The target is a bacterial MPN domain-containing protein, possibly just one domain of it. The site spans strands, helices and loops, mixing tyrosines and aliphatic side chains with charged ones, and the binder is a 121-residue nanobody.

Target sequence: MDARVGLWYKLLPLFGGGWPVKLVINELDLRKFKRKASRFYPREIYGVLLGKKLKNNTYKIIKIVIPPIREATYDYVIPDYEEIDRIVAQSGLRYIGSIHSHPQAPPTVSSHDYHYWDRDLVVGILSVRKRNVYKVTELKFWRKNACLPIKFKTFRPGEN

Starting nanobody: QVQLQESGGGLEQPGGSLRLSCATSGVTSGIIKIGWYRQAPGKQRELVATFFSSGKTGYADFVEGRFTISRDNAKNTVYLQMNGLRPEDTAVYYCHAVDFNSDTGRFKTYWGQGTQVTVSS

Computed backbone of the complex, before any changes:
Amino acid sequence: MDARVGLWYKLLPLFGGGWPVKLVINELDLRKFKRKASRFYPREIYGVLLGKKLKNNTYKIIKIVIPPIREATYDYVIPDYEEIDRIVAQSGLRYIGSIHSHPQAPPTVSSHDYHYWDRDLVVGILSVRKRNVYKVTELKFWRKNACLPIKFKTFRPGEN
Amino acid sequence: QVQLQESGGGLEQPGGSLRLSCATSGVTSGIIKIGWYRQAPGKQRELVATFFSSGKTGYADFVEGRFTISRDNAKNTVYLQMNGLRPEDTAVYYCHAVDFNSDTGRFKTYWGQGTQVTVSS
Repeated sequence: MDARVGLWYKLLPLFGGGWPVKLVINELDLRKFKRKASRFYPREIYGVLLGKKLKNNTYKIIKIVIPPIREATYDYVIPDYEEIDRIVAQSGLRYIGSIHSHPQAPPTVSSHDYHYWDRDLVVGILSVRKRNVYKVTELKFWRKNACLPIKFKTFRPGEN
Repeated sequence: QVQLQESGGGLEQPGGSLRLSCATSGVTSGIIKIGWYRQAPGKQRELVATFFSSGKTGYADFVEGRFTISRDNAKNTVYLQMNGLRPEDTAVYYCHAVDFNSDTGRFKTYWGQGTQVTVSS
């Protein structure tokens, strides 16, 4: 392993020493979220990431749940937090963070995204761009104030 | 536990001003969002303005720059300064807060009892 790259990420200070975060995400739920983001284009959609903390600062995102939305604009989405809490309680999973879409914008943090960071360990940003008859997506996950996106991979639930 | 106590409602003429206050008490360190909703008779409750713990604010489109939300941390109070009042601003205004516990991953919401704002000549 390249010690310079690995050590650099470990030395970026955040709460708890600035350790890198890695994600392993339910592929089926991610696909469902992408599909819904395309259907709602050009409106933003919002999902919550539920899962488990594993060793080595790795988080397994087992469910992506799209809660009811109270308000949605180009600038922000305000979900129904009572319903989010009910979902968290019923799932038996940990709230990890959130994911939202950026219609016709890159999958990078903007000034309008800062209000999501107050509680989220990670924020997923799904760019949705219309290319003729198709929509093209690009997804990145971020920690607050990070220069680089989080590494992630997917898994298929129920298959070994 | 969070308690919300609203004040500042009342009767005003069109074009007038009111300042609503929402005093917060209890364990407030986990509040991630606090702001104002309103509900006119026969209508659904709607967002007016919100203050995020990040310092960002948000306003409904109908506000049109007439209202300003602010926070006084020393007093644990959120204000809604309402200028240029119109008859359609007549509603019960509710303070609303969202608390997030980072240890448990749980959210909890709180509503005030509401304060009546009436705009008529």

All structures and effects on binding here are calculated, not measured. Numbering runs sequentially along each chain and follows no antibody scheme. Each round makes substitutions in the baseline, the best nanobody so far.

Round 1 changes threonine 50 to serine and glycine 58 to proline in CDR2, where the original residues only graze target Ile78 and Tyr76, respectively. Predicted binding is about the same, so neither is kept. Pro58 rests against Tyr76, while Ser50 still hardly reaches Ile78. The substitutions could each be neutral, or they could cancel.

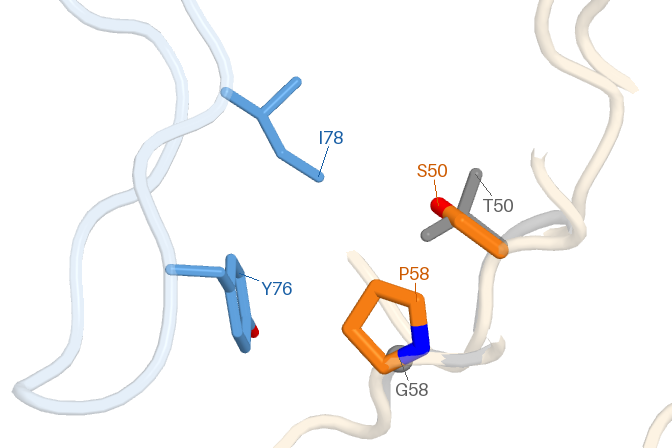
Threonine 50 to serine and glycine 58 to proline, with old side chains gray, new ones orange, and target Tyr76 and Ile78 blue. These views use one predicted model apiece and draw its polar contacts as dashes; the text counts only contacts that most of the models share.

Round 2 changes phenylalanine 107 to leucine in CDR3. The ring sits among target Tyr81, Ile84, Asp85, Tyr95 and Arg119, and its backbone hydrogen-bonds to Asp85. The substitution is predicted to weaken binding greatly. No reliable arrangement of the complex emerges, but a smaller, branched side chain plausibly cannot fill the space of a flat ring.

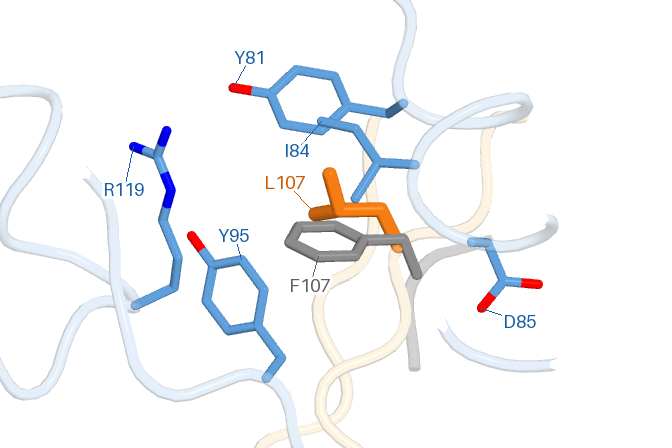
Phenylalanine 107 to leucine, overlaid on the baseline pose, with target Tyr81, Ile84, Asp85, Tyr95 and Arg119.

Round 3 takes CDR2 phenylalanine 52 to isoleucine, replacing a ring that touches target Ile78 and His115. In the prediction this probably weakens binding, and the baseline stands. Ile52 meets target Tyr76 instead. Binder Tyr37 and Ser53 gain hydrogen bonds to target Glu71 and the His115 backbone, while binder Thr109 loses its bond to target Glu82. These shifts may not repay the lost ring packing.

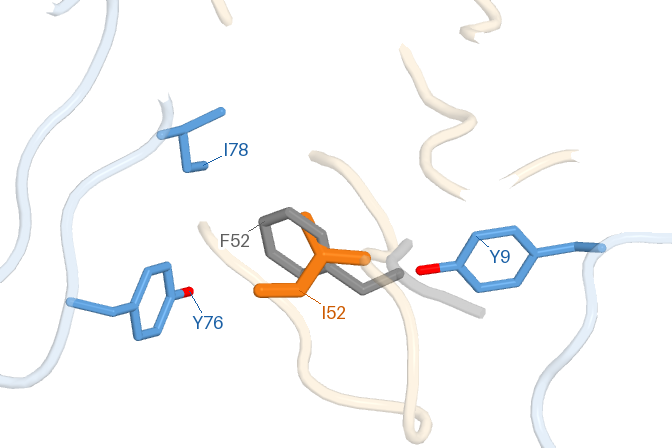
Phenylalanine 52 to isoleucine, with the old binder overlaid on the new pose, and target Tyr9, Tyr76 and Ile78.

Round 4 tries phenylalanine 107 to glutamine, in the pocket lined by target Tyr81, Ile84 and Tyr95. Much weaker binding is predicted, and the nanobody cannot be placed with confidence. A flexible polar amide is presumably a poor partner for these largely nonpolar surfaces.

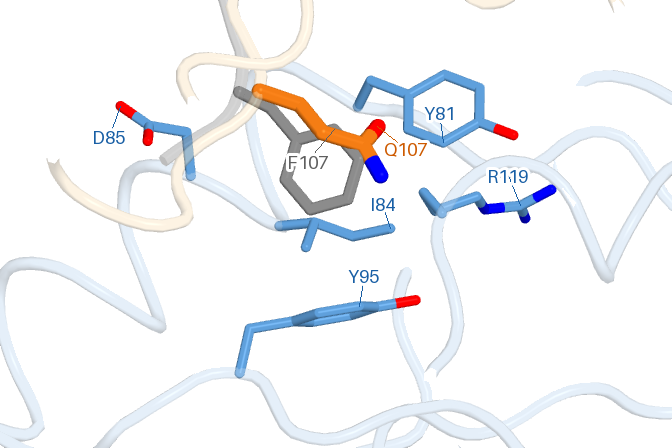
Phenylalanine 107 to glutamine, overlaid on the baseline pose, with target Tyr81, Ile84, Asp85, Tyr95 and Arg119.

Round 5 changes isoleucine 32 to phenylalanine in CDR1, where the isoleucine lies against target Tyr81 and Arg119. This is predicted to strengthen binding, and Phe32 joins the baseline. It keeps those partners and also reaches target Asp118, although binder Phe52 loses contact with target Ile78. The broader ring likely covers this patch better, and aromatic faces generally pair well with tyrosine and arginine.

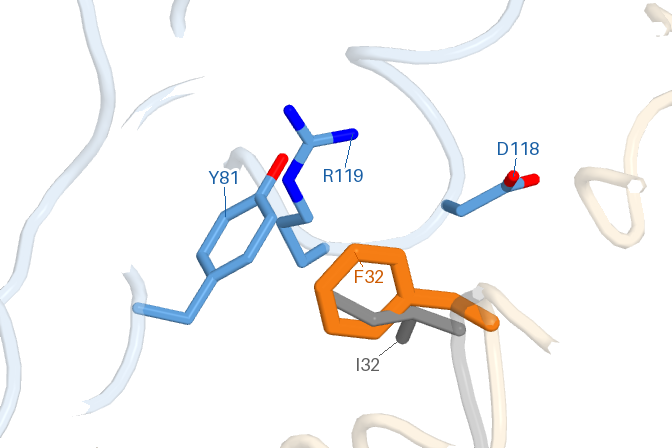
Isoleucine 32 to phenylalanine, with target Tyr81, Asp118 and Arg119.

Round 6 changes valine 98 to serine, at a CDR3 position that leans on target Tyr81. The computed result is a large weakening of binding, with no dependable pose. Serine may leave the tyrosine poorly covered while putting a hydroxyl where nonpolar contact is preferred.

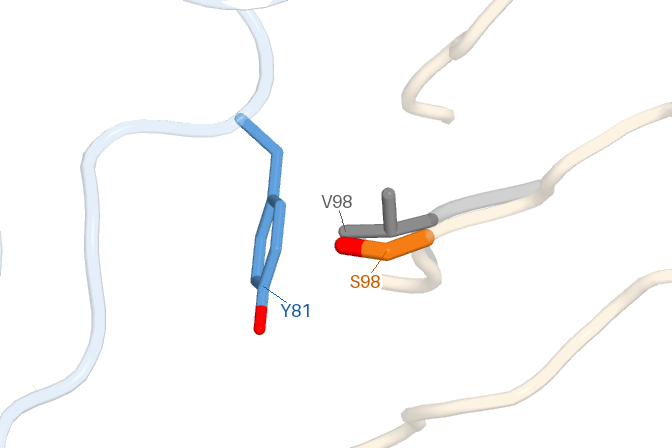
Valine 98 to serine, beside target Tyr81.

Round 7 combines phenylalanine 32 to serine with serine 53 to glutamate. Phe32 contacts target Tyr81, Asp118 and Arg119, and Ser53 in CDR2 hydrogen-bonds to Asp118. Together they are predicted to weaken binding sharply, and the complex becomes too uncertain to read contacts from. Removing the ring could be responsible, as could bringing a carboxylate near Asp118.

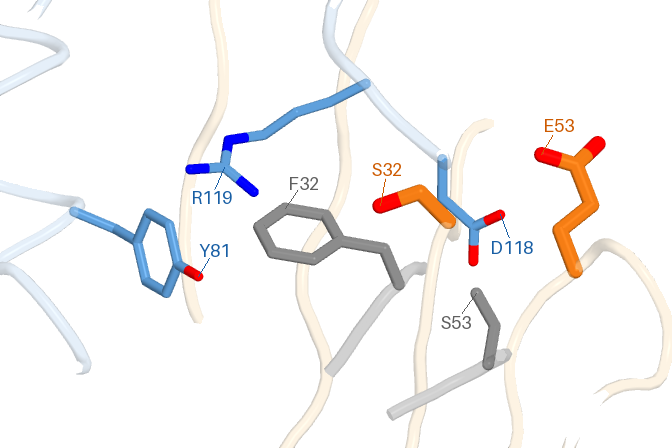
Phenylalanine 32 to serine and serine 53 to glutamate, with target Tyr81, Asp118 and Arg119.

Round 8 makes glycine 58 to proline alone, where the glycine just brushes target Tyr76. Binding is predicted to strengthen, so Pro58 is carried forward. Its ring settles against Tyr76 and may also stiffen the backbone, though the hydrogen bond from binder Thr109 to target Glu82 disappears. Ser50 may have masked this benefit in round 1, but the baseline has also gained Phe32 since then.

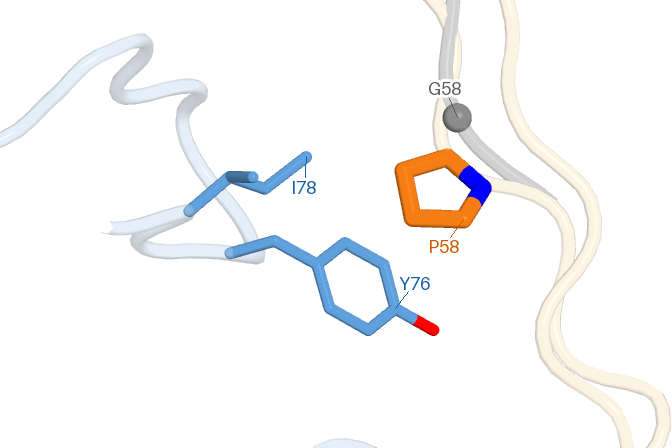
Glycine 58 to proline, with target Tyr76 and Ile78.

Round 9 changes CDR3 arginine 106 to glutamate. The arginine forms a salt bridge with target Asp85 and lies along it and Ala89. Predicted binding weakens severely, and no trustworthy pose is found. The likely cause is the charge reversal, which would turn attraction to Asp85 into repulsion.

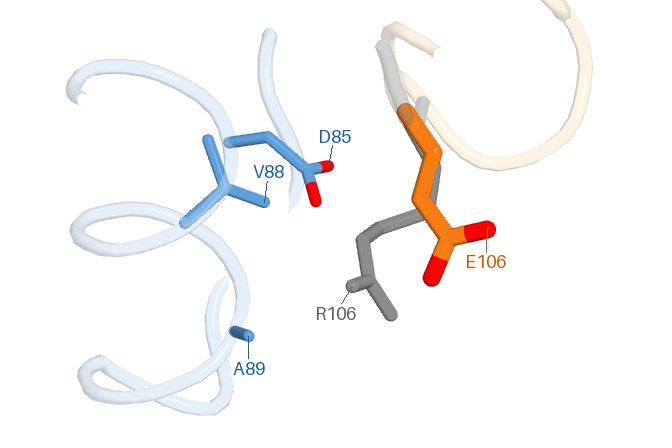
Arginine 106 to glutamate, overlaid on the baseline pose, with target Asp85, Val88 and Ala89.

Round 10 pairs lysine 33 to leucine in CDR1 with serine 54 to lysine in CDR2. Lys33 touches target Ile78 and Tyr81, while Ser54 touches target His115 and hydrogen-bonds to Asp118. The pair is predicted to strengthen binding, and both enter the baseline. Leu33 retains the Tyr81 contact, and binder Lys56 gains a salt bridge with target Asp75 and packing against His112. Lys54 gives up the serine's contacts and sits near target Lys144, a like charge, so its own contacts do not explain the gain. The benefit may come from leucine's nonpolar surface or from Lys56, but neither substitution can be credited separately.

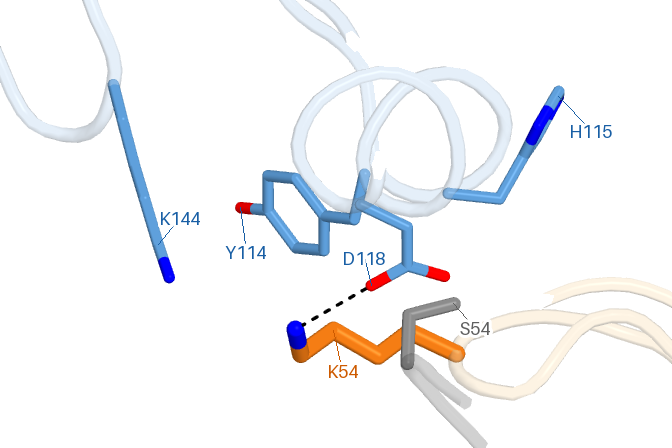
Serine 54 to lysine, with target Tyr114, His115, Asp118 and Lys144.

Round 11 changes phenylalanine 107 to methionine, again replacing the ring held among target Tyr81, Ile84, Asp85, Tyr95 and Arg119. This is predicted to weaken binding greatly and leaves the nanobody's placement uncertain. Taken with leucine, it suggests that the pocket needs shape as well as hydrophobicity.

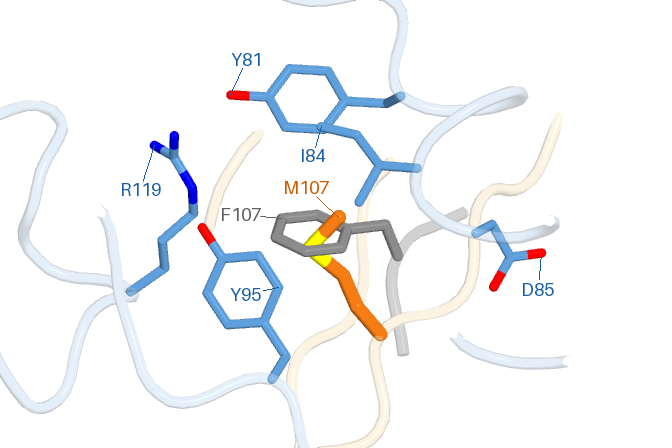
Phenylalanine 107 to methionine, with target Tyr81, Ile84, Asp85, Tyr95 and Arg119.

Round 12 makes phenylalanine 52 to tyrosine and phenylalanine 100 to glutamine. Phe52 now contacts target Tyr76, Ile78 and His115, and Phe100 in CDR3 covers target Tyr95 and Arg119. The prediction is far weaker binding. Tyr52 hydrogen-bonds to the backbone of target Val77 but leaves Tyr76, and Gln100 hydrogen-bonds to target Arg119 and Asp120 but leaves Tyr95. Binder Phe32 and Phe107 also lose some packing. The new polar bonds apparently cannot replace that surface contact, though either substitution could dominate.

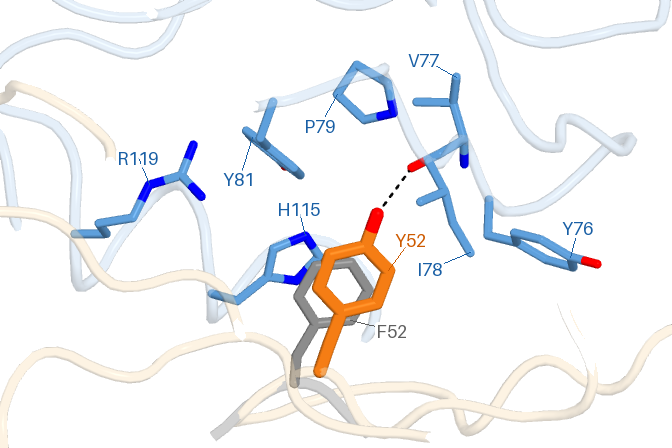
Phenylalanine 52 to tyrosine, with target residues including Tyr76, Val77, Ile78 and His115.

Round 13 changes phenylalanine 107 to tyrosine, adding a hydroxyl to the ring beside target Tyr81, Ile84, Asp85, Tyr95 and Arg119. Binding is predicted to weaken by a wide margin. Tyr107 stays in the pocket and hydrogen-bonds to Tyr95 and Arg119, but loses both its packing and its backbone bond with Asp85. Binder Leu33 also comes off Tyr81. Accommodating the hydroxyl may displace the residue from its preferred seat.

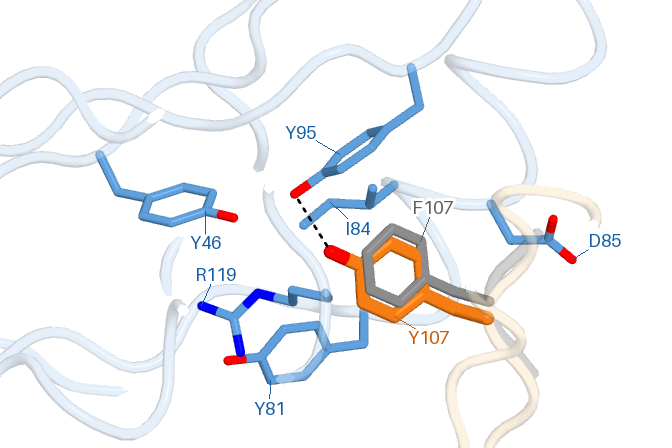
Phenylalanine 107 to tyrosine, with target Tyr46, Tyr81, Ile84, Asp85, Tyr95 and Arg119.

Round 14 combines phenylalanine 52 to tryptophan with arginine 106 to lysine. Phe52 spans target Tyr76, Ile78 and His115, and Arg106 pairs with target Asp85. A large weakening of binding is predicted. Trp52 keeps Ile78 and His115 but loses Tyr76, while Lys106 only skims target Asp85 and Ala89, without a salt bridge. Lysine may lack arginine's reach and geometry, and the bulkier ring may fit less well, but their effects are not separated.

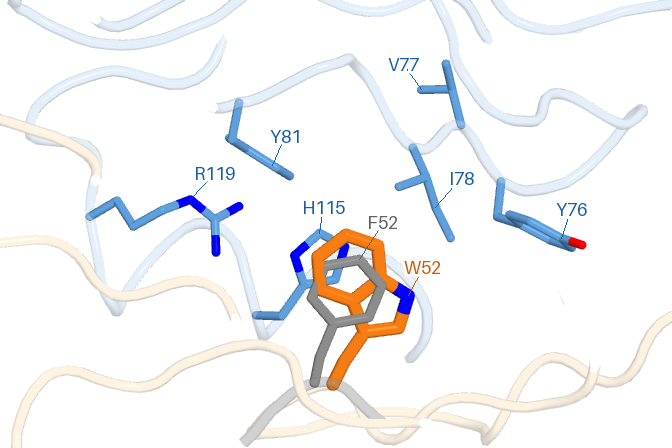
Phenylalanine 52 to tryptophan, with target residues including Tyr76, Ile78 and His115.

Round 15 changes valine 98 to leucine, lengthening a side chain that touches target Tyr81. Modelled binding becomes much weaker. Leu98 still meets Tyr81, but binder Leu33 shifts from that ring to target Ile78. Crowding is a possible reason, although the contacts alone do not explain so large an effect.

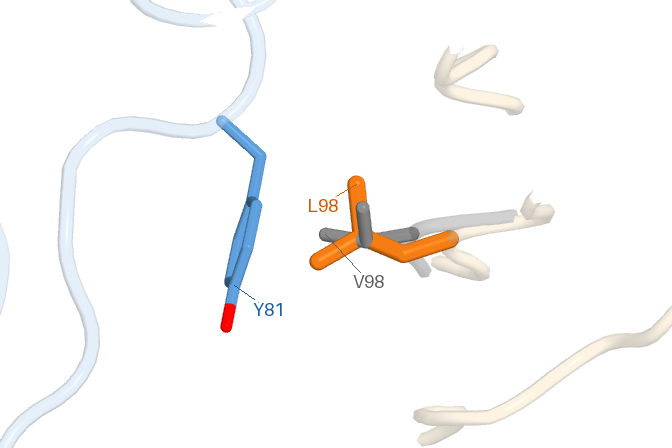
Valine 98 to leucine, beside target Tyr81.

Round 16 takes phenylalanine 52 to lysine, replacing the ring against target Tyr76, Ile78 and His115. This is predicted to weaken binding and is not kept. Lys52 retains only His115, and binder Phe32 loses contact with target Asp118. A slender charged chain probably cannot cover the patch as the ring does.

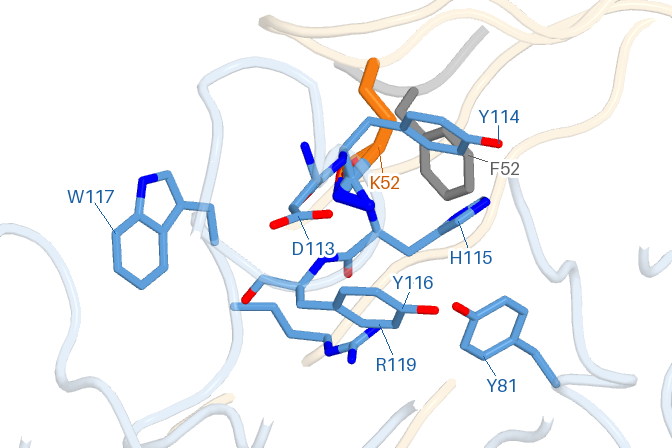
Phenylalanine 52 to lysine, with target residues including Tyr81, His115 and Arg119.

The best design overall is the baseline from round 10, which is predicted to bind far more strongly than the starting nanobody and has a confidently modelled interface. It carries isoleucine 32 to phenylalanine, lysine 33 to leucine, serine 54 to lysine and glycine 58 to proline.

Final nanobody: QVQLQESGGGLEQPGGSLRLSCATSGVTSGIFLIGWYRQAPGKQRELVATFFSKGKTPYADFVEGRFTISRDNAKNTVYLQMNGLRPEDTAVYYCHAVDFNSDTGRFKTYWGQGTQVTVSS

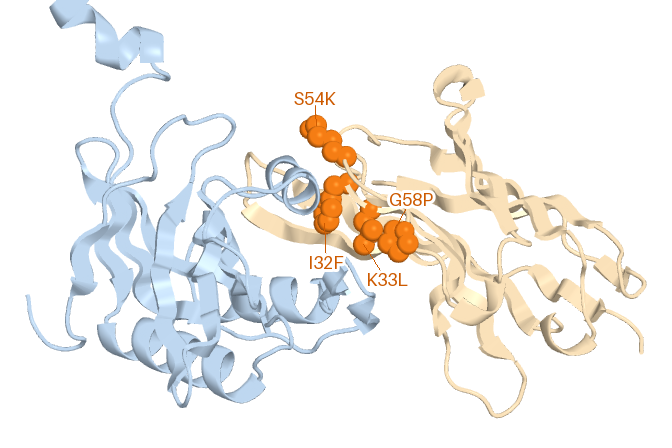
The whole final complex, with the target pale blue, the binder pale orange and side chains that differ from the start as orange spheres.

For this target, the predictions favor closely fitted nonpolar packing around its Tyr81 and Arg119. On the binder, that means phenylalanine at 107, where leucine, methionine, glutamine and even tyrosine fare far worse. It also means phenylalanine at 32 and a compact valine at 98, in preference to serine or leucine. Along the target strand bearing Tyr76 and Ile78, they favor binder Phe52 and Pro58, and opposite target Asp85 they favor the salt bridge from binder Arg106.

Support for binder Leu33 and Lys54, and for keeping Ser53 and Phe100, comes only from paired substitutions and is less specific. The predictions argue against placing an acid opposite target Asp85, and possibly Asp118, against swapping the interface rings for non-aromatic side chains, and against trading established packing for extra hydrogen bonds.